# Shaping a nanobody against a fungal serine hydrolase domain

Our target is a serine hydrolase domain-containing protein from the leotiomyceta fungi, and the sequence we use may be just one domain of it. The site combines charged helical residues, an exposed strand and the loops around them.

Here is the target: MDMLNPDDVDSAEREILQIAAEEGPFDGILGYSQGATLAAQVLIRYANENPFAAVDEMPFRFAVFINGATPGGLFALPDSEKPPQRVPLENIPEAALLFSVMKTTAGTTRLWPGRLSDGRGILTDGEVGMKLWNVDLDGIQIHVPTLHVRCLDDKSDYGEGLEKLCEPTLMSNYYHNNGHDFPRGNNELSTIAQLIRTTAERAL

And here is our starting binder, a 116-residue nanobody: QVQLQESGGGLVQPGGSLRLSCAASGDNLIIIRSGWYRQSPGKQRELVATIGLRGSEYHVYSVKGRFTISRENAKNAWYLQMNSLKPEDTGVYYCHANFDGEPSSWGQGTQVTVSS

Backbone model:
């Protein structure tokens, strides 16, 4: 699967949800790096497609995000936004993060930077937009218990954007010192395991 | 369990201001995200504002522009400046914090009443 292609991202989200429907219910979902970001995207997608689903109707009742980033979202541009205002790349300060999170290249998908009427920066082909979820525009998006495992010294740490989208009273946190790599120390793994148990217990 | 202490609630007229304070007790605490919640009579407790370790703020729409959250890391404290208060802001305000590697904690609550 190519996480740099919007169609592959959409397919991955649908495949994860289909696995949950066919082989679930599952108690939780755990993701690492791009997998953490994808797990967040799946949760947000399901909640938006099922706005009246009860907590026990969610495909995953808790989540663990290890070195995750701000989740992105695909959307069809409304006709009133077509064509979006094209803007120079340097005028969208979030563009580097959009590329990082969505893992796309302009040359691969012919995406270009645009701006919606509400001021939101996007990448688009004129029909489909790619955005970052933003708590200031979108509010809290993840309402299941979550554990956030992050390295604050990592130059690639975009995890605060994901953290802000999650309900704080259902959140646990662990900061590690292994850069973008998976935490590997015995004490770290033991602490993370306990925090996973705590997070799962909140979902009961 | 980390203990949180709120202060600063009270009675105020519509259009007035209050400043809430919360302090966490403990040595070597790392506060990840701290915030304020409120509960009006007969309603569920709801989020008001949060602030992260790096100072990143979030305010719910109903208080945006009127309330400002801030934190003071040296004192393990955070604050809610509430301006242009309305009767619908009446409720019990609770502070909350997430810590690195520890369970989260709630304060006991402080009453805010906005009435003529």
């Amino acid at each position: 699967m190519d996480m740099l292609n919007p169609d592959d991202v959409d397919s991955a989200e649908r495949e994860i949800l289909q696995i949950a429907a066919e082989e679930g219910p599952f108690d939780g979902i755990l993701g690492y790096s791009q997998g953490a970001t994808l797990a967040a995207q799946v949760l947000i997608r399901y909640a938006n497609e099922n706005p009246f689903a009860a907590v026990d109707e969610m495909p995953f009742r808790f989540a663990v995000f290890i070195n995750g980033a701000t989740p992105g979202g695909l959307f069809a541009l409304p006709d009133s936004e077509k064509p979006p205002q094209r803007v120079p790349l340097e005028n969208i300060p979030e563009a580097a993060l959009l590329f990082s999170v969505m893992k796309t290249t302009a040359g691969t998908t012919r995406l270009w930077p645009g701006r919606l009427s509400d001021g939101r920066g996007i990448l688009t082909d004129g029909e489909v937009g790619m955005k970052l979820w933003n708590v200031d525009l979108d509010g809290i998006q993840i309402h299941v218990p979550t554990l956030h495992v992050r390295c604050l010294d990592d130059k690639s740490d975009y995890g605060e954007g994901l953290e802000k989208l999650c309900e704080p009273t259902l959140m646990s946190n662990y900061y590690h010192n292994n850069g973008h790599d998976f935490p590997r120390g015995n004490n770290e793994l033991s602490t993370i395991a306990q925090l996973i148990r705590t997070t799962a217990e909140r979902a009961l | 369990q980390v203990q949180l202490q709120e202060s600063g609630g009270g009675l105020v007229q519509p259009g007035g201001s209050l400043r809430l304070s919360c302090a966490a007790s403990g040595d070597n605490l790392i506060i990840i995200r701290s915030g304020w919640y409120r509960q009006s009579p007969g309603k569920q407790r709801e989020l008001v504002a949060t602030i992260g370790l790096r100072g990143s703020e979030y305010h719910v729409y109903s208080v945006k522009g009127r309330f400002t959250i801030s934190r003071e890391n040296a004192k393990n404290a955070w604050y809610l400046q509430m301006n242009s208060l309305k009767p619908e802001d009446t409720g019990v305000y609770y502070c909350h914090a997430n810590f690195d590697g520890e369970p989260s904690s709630w304060g006991q609550g402080t009453q805010v009443t906005v009435s003529s």

All the structures here are computed, so take every effect on binding as a prediction rather than a measurement. Numbering is sequential along each chain and follows no antibody scheme.

Our landmarks on the target are a loop around L152, a helix bearing E160, E163 and K164, a loop from E167 to T169, and a strand carrying N173, Y174 and Y175. Each variant is built from, and compared with, the best design so far, which we call the incumbent.

## Variant 1: H96T

For H96T, the model expects binding to fall sharply. H96, in the binder's CDR3, rests against target T169. With threonine there, no reliable bound arrangement emerges, so we have no new contacts to inspect. Perhaps the shorter side chain cannot fill the space that the histidine ring occupies. We keep the starting design.

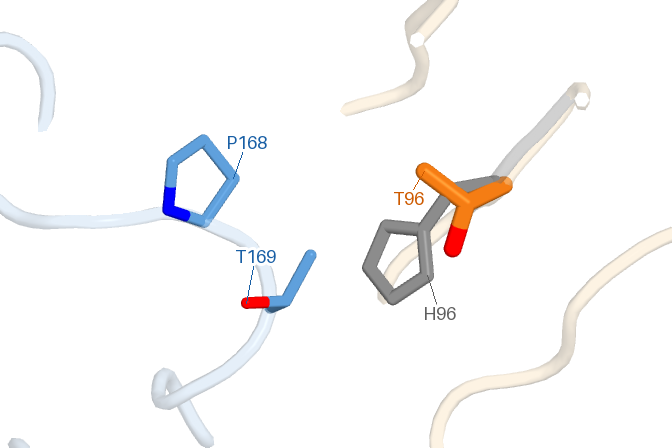
H96T is laid onto the earlier design's pose, with the old side chain gray, the new one orange, and target P168 and T169 blue. The close-ups each come from a single predicted structure, whose polar contacts are dashed; the text goes by what most predictions agree on, which may be fewer bonds.

## Variant 2: R33G

With R33G in place, the nanobody is predicted to bind much worse. R33, in CDR1, forms salt bridges with E160 and E163 on the target helix. Glycine removes the whole side chain, and the binder's placement becomes uncertain. Charge and bulk disappear together here, so either could matter. R33 stays.

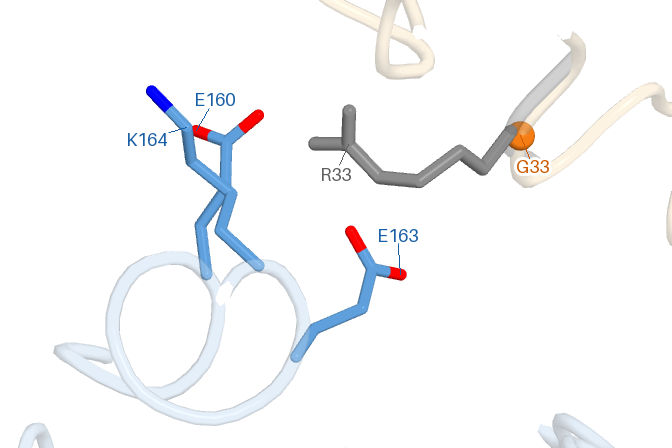
R33G is overlaid on the earlier pose beside target E160, E163 and K164.

## Variant 3: S56G and D100F

Following S56G and D100F, we expect the binder to hold the target less tightly. In the incumbent, S56 of CDR2 hydrogen-bonds to target K164, and D100 of CDR3 to the backbone of target Y175. Neither replacement has a side chain capable of such a bond, and the complex cannot be modelled with confidence. We drop the pair without knowing how to divide the blame.

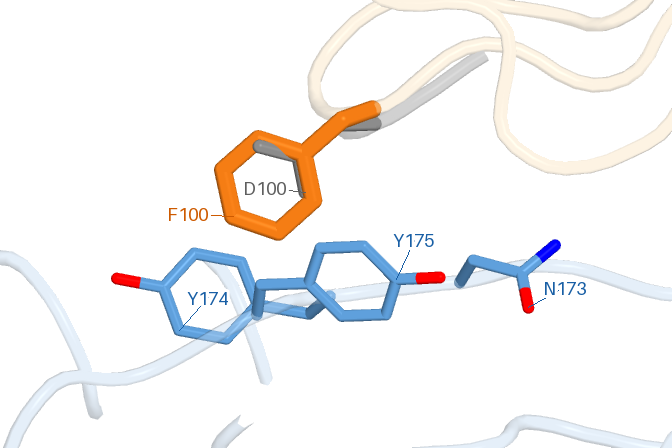
D100F is superimposed on the earlier pose near target N173, Y174 and Y175.

## Variant 4: R33T

When R33T enters the incumbent, predicted binding is greatly weakened. Where arginine reaches target E160 and E163, threonine gives no dependable complex. It is polar but short, which suggests that a small hydrogen-bonding group is not enough opposite this helix. The incumbent stands.

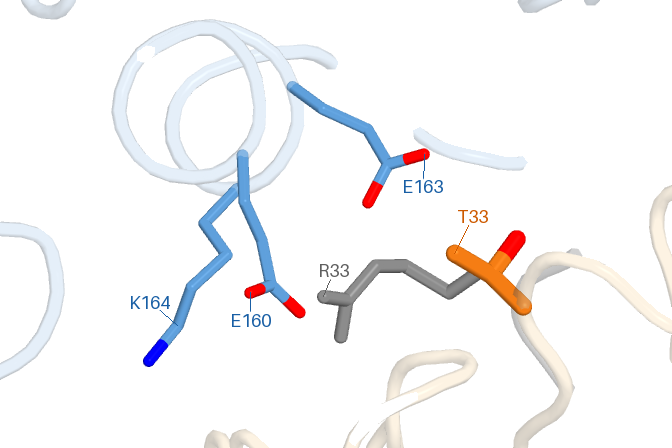
R33T is placed on the earlier pose, facing target E160, E163 and K164.

## Variant 5: Y58F and D100Y

The computed effect of Y58F with D100Y is a large reduction in binding. Y58, in CDR2, lies against target V135, and phenylalanine keeps its ring while dropping the hydroxyl. At binder position 100, a bulky ring replaces the compact group bonded to the backbone of target Y175. The docking becomes unreliable, and either substitution could be responsible. Neither goes forward.

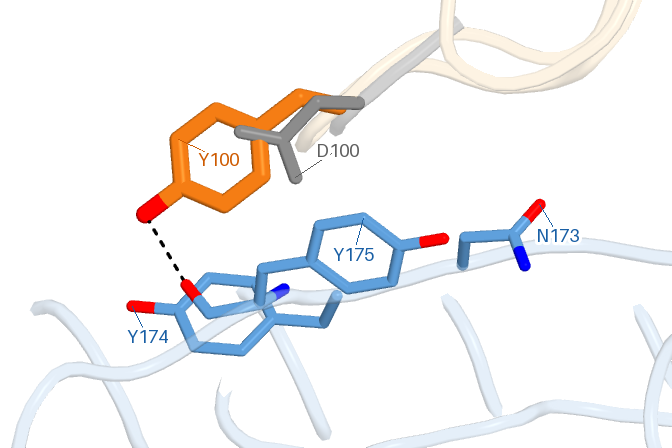
D100Y appears with target N173, Y174 and Y175.

## Variant 6: S56R and D100I

For this binder, S56R with D100I is predicted to hinder binding severely. Arginine brings a positive charge to where serine bonds with target K164, itself positive. Isoleucine offers no polar group to the backbone of target Y175. Both are plausible liabilities, though we have no trustworthy structure to check them against. We discard both.

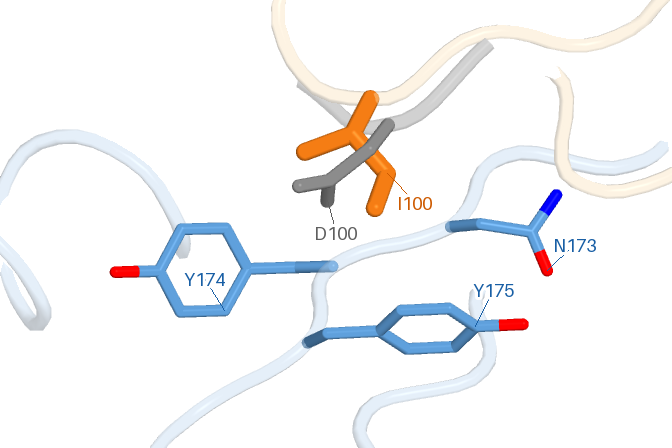
D100I is laid over the earlier pose alongside target N173, Y174 and Y175.

## Variant 7: E102Q

For E102Q, the model expects binding to hold about level. E102, in CDR3, has no lasting contact with the target, and its neutral counterpart only grazes target L195. Elsewhere, binder Y58 gains packing against target D136, while binder L53 loses touch with target Y175. Those shifts may offset each other. With no clear gain, we keep E102.

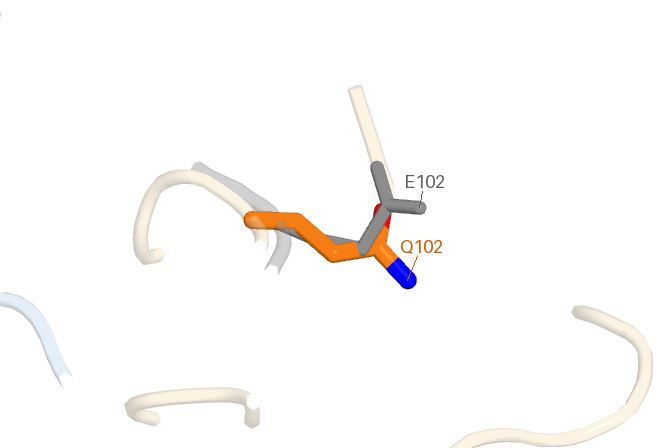
E102Q is shown with no target residue near enough to draw.

## Variant 8: D100P

With D100P in place, the modelled nanobody binds far worse. This time position 100 changes alone, and that is enough to leave the binder without a convincing fit. Proline lacks a polar side chain for the backbone of target Y175, and its ring may also distort CDR3. We set it aside.

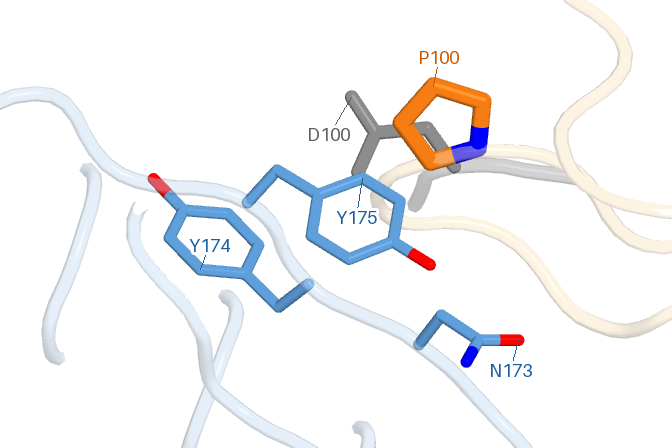
D100P is seen beside target N173, Y174 and Y175.

## Variant 9: L53R and S56G

Following L53R and S56G, the binder is expected to grip much less tightly. Both sit in CDR2, where leucine leans on target Y175 and serine bonds to target K164. The variant puts a charge at the first contact and removes the hydroxyl from the second, and no clear binding mode remains. S56G has now appeared in two unfavorable pairs, but neither isolates it. The starting design stays.

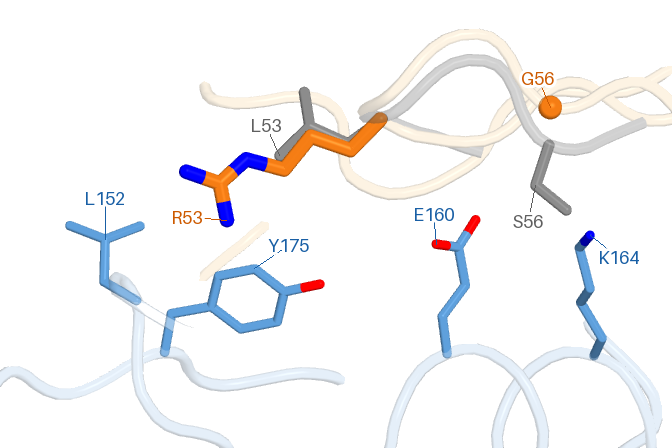
L53R and S56G are drawn with target L152, E160, K164 and Y175.

## Variant 10: L53I

When we introduce L53I, predicted binding improves. Leucine touches target Y175, whereas isoleucine touches both Y175 and target L152. Notice how modest the chemical change is: size and hydrophobic character are preserved, and the branch moves closer to the backbone. That shape seems to fit this nonpolar patch better. The L53I design becomes the incumbent.

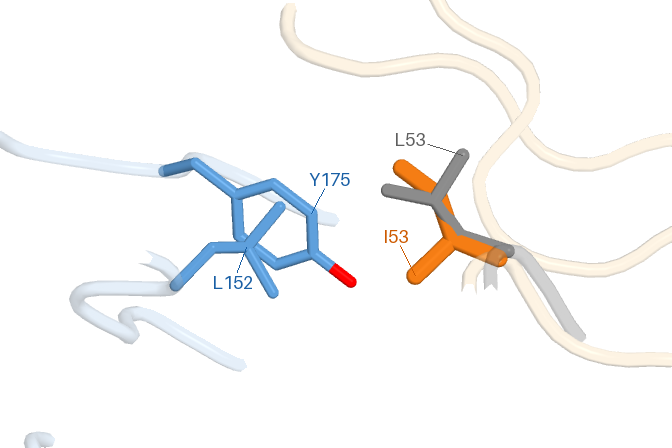
L53I is shown with target L152 and Y175.

## Variant 11: R54N

Judged against the new incumbent, the predicted effect of R54N is a steep loss of binding. R54, in CDR2, makes a salt bridge with target D157 and a hydrogen bond to the backbone of target L152, although it sits near the like charge of target R150. Asparagine yields no credible complex. Any relief from repulsion is apparently outweighed by losing arginine's reach and attractive contacts, so R54 stays.

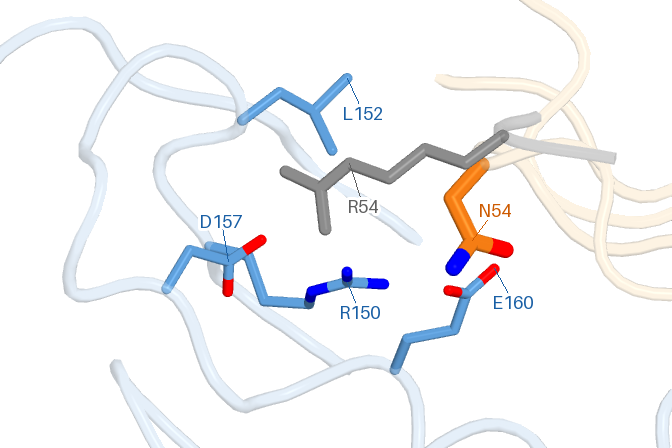
R54N is overlaid on the earlier pose among target R150, L152, D157 and E160.

## Variant 12: Y58R

For this binder, Y58R hinders binding in the model. The incumbent's tyrosine covers target V135 and D136, while arginine retains only V135.

The changes also spread. Binder R54 gains a salt bridge to target E160, binder P103 meets target T198, and binder S104 hydrogen-bonds to target R202. Meanwhile, binder R33 loses its salt bridges to target E160 and E163, and framework Y37 loses its hydrogen bond to target E167. The new contacts seem not to repay those losses, and we keep Y58.

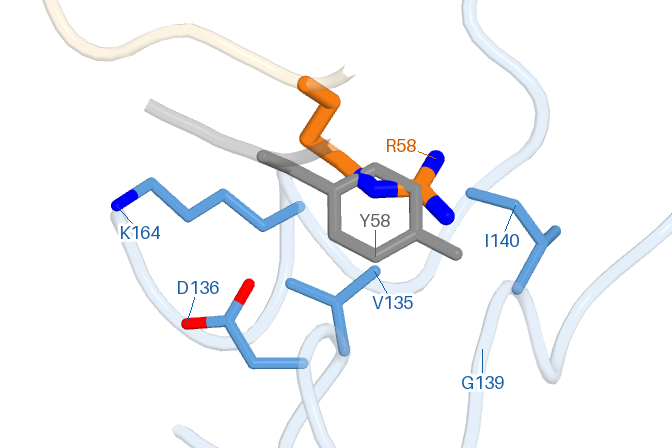
Y58R appears with target V135, D136, G139, I140 and K164.

## Variant 13: I53F

For I53F, the model expects binding to drop a long way. Isoleucine nestles against target L152 and Y175, but with phenylalanine the binder cannot be placed reliably. Hydrophobicity alone therefore looks insufficient, and the larger, rigid ring may crowd the patch. I53 remains.

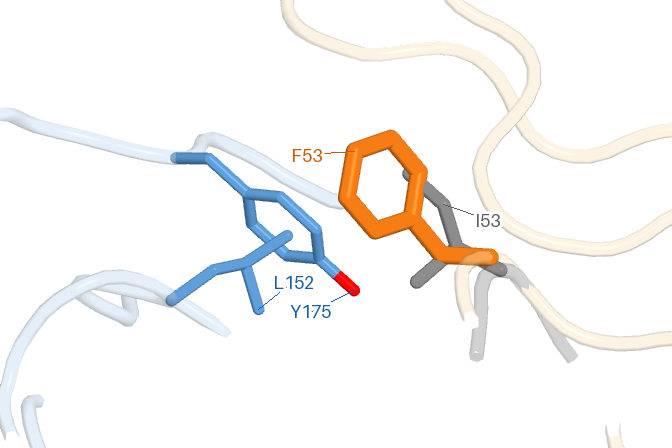
I53F is viewed next to target L152 and Y175.

## Variant 14: R54S

With R54S in place, the nanobody is predicted to bind much more weakly. Arginine's links to target D157 and the L152 backbone give way to an uncertain docking. Serine, like asparagine, is short and neutral, so I infer that this position needs length, positive charge or both. We retain R54.

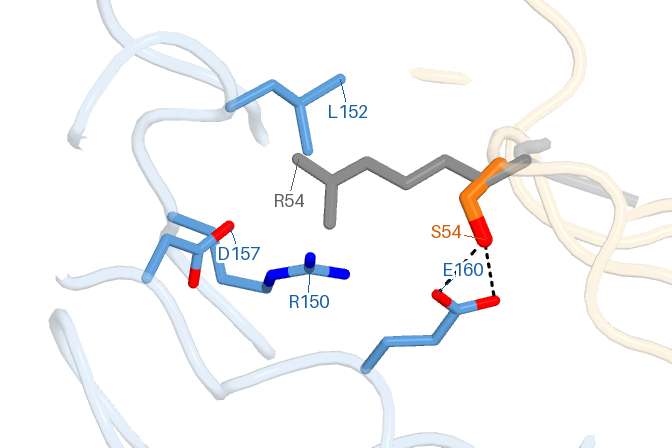
R54S is drawn among target R150, L152, D157 and E160.

## Variant 15: D100A

Following D100A, we expect a far looser hold on the target. Alanine removes the carboxylate from the residue bonded to the backbone of target Y175, and no well-defined complex results. Because alanine adds neither bulk nor proline's rigidity, this is cleaner evidence that a polar group matters here. The incumbent is unchanged.

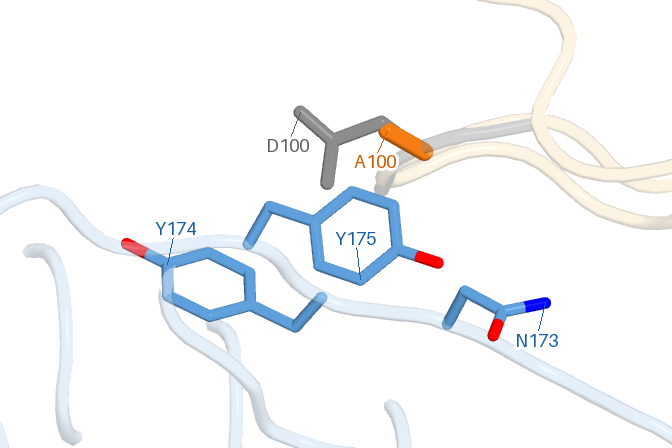
D100A is pictured with target N173, Y174 and Y175.

## Variant 16: I30R

When I30R goes into the incumbent, computed binding is improved. I30, in CDR1, makes no consistent contact with the target, whereas arginine reaches target Y175 and lies against it. Arginine's long chain and flat, charged tip often suit aromatic rings, which may explain the gain. We carry I30R forward with L53I.

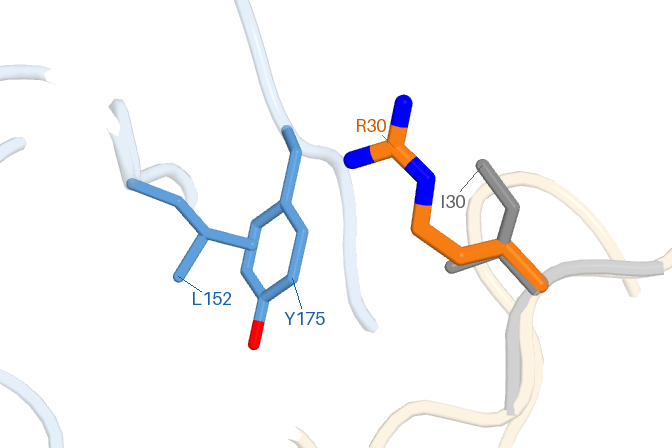
I30R is shown near target L152 and Y175.

## Variant 17: R33W and D100Q

Against the incumbent, the predicted effect of R33W with D100Q is a large improvement in binding. Arginine forms salt bridges with target E160 and E163 and presses against E163 and K164. Tryptophan gives up the salt bridges, but spreads across all three residues and hydrogen-bonds to E163. Remember that glutamate and lysine have hydrocarbon stems on which a ring can rest. Set beside glycine and threonine, this suggests that coverage matters more here than charge.

At binder position 100, glutamine keeps the hydrogen bond to the backbone of target Y175, while its packing shifts from Y175 to Y174. Elsewhere, binder R54 loses its links to target D157 and the L152 backbone, but also escapes the like charge of target R150. We cannot credit either substitution alone, and both enter the incumbent.

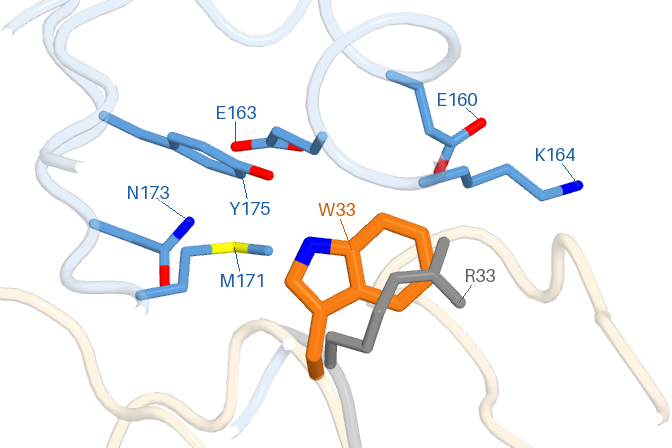
R33W is seen with target E160, E163, K164, M171, N173 and Y175.

## Variant 18: Y58N

For this binder, Y58N is expected to hinder binding. Asparagine keeps tyrosine's contact with target V135 but misses D136. In the framework, Y37 loses its bond to target E167, and L47 parts from target I140. As with arginine at position 58, the loss extends beyond the substituted residue, so the tyrosine may help seat the framework. We keep Y58.

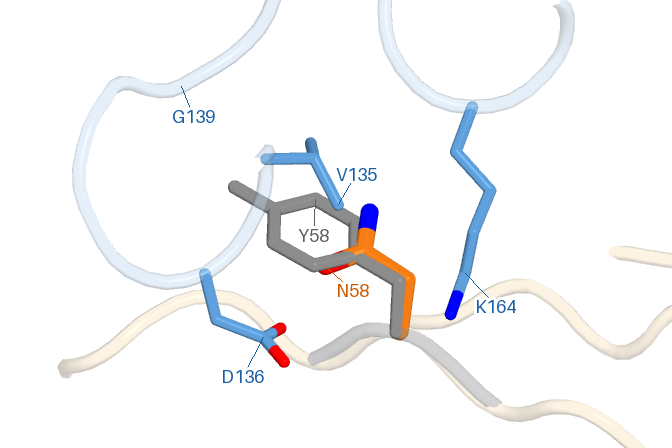
Y58N appears beside target V135, D136, G139 and K164.

## The resulting design: I30R, R33W, L53I and D100Q

The best design overall is variant 17, which carries these four substitutions. It is predicted to bind far better than the starting nanobody, and its interface is modelled with confidence.

Here is its sequence: QVQLQESGGGLVQPGGSLRLSCAASGDNLRIIWSGWYRQSPGKQRELVATIGIRGSEYHVYSVKGRFTISRENAKNAWYLQMNSLKPEDTGVYYCHANFQGEPSSWGQGTQVTVSS

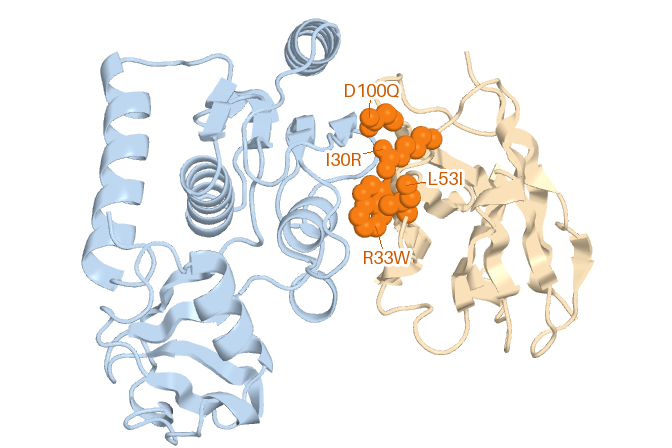
The whole final complex shows the target in pale blue and the binder in pale orange, with the I30R, R33W, L53I and D100Q side chains as orange spheres.

## What this target wants from a binder

Along the target strand, the predictions favor packing combined with backbone hydrogen bonds. Binder R30 and I32 lie against target Y175, and binder G101 pairs backbone to backbone with target N173. Position 100 appears to need a polar side chain that can bond to the Y175 backbone, such as aspartate or glutamine.

Opposite the target helix, they favor a large residue at binder position 33, with tryptophan best when accompanied by Q100. Near target L152, they favor isoleucine at 53 and arginine at 54, which ends up resting on L152 and forming a salt bridge with target D154. Binder Y58 covers target V135 and D136, while binder Y37, H96 and W106 gather around target T169. Binder S56 and N98 add hydrogen bonds to target K164 and the P168 backbone, respectively, though neither is tested alone.

The predictions argue against small residues at 33 and 54, threonine at 96, phenylalanine at 53, arginine or asparagine at 58, and alanine or proline at 100. Bulky hydrophobic residues at 100 also fare poorly, although we see them only in pairs. Even on this charged surface, the favored side chains are those with the reach and shape to cover their patch while keeping its hydrogen bonds.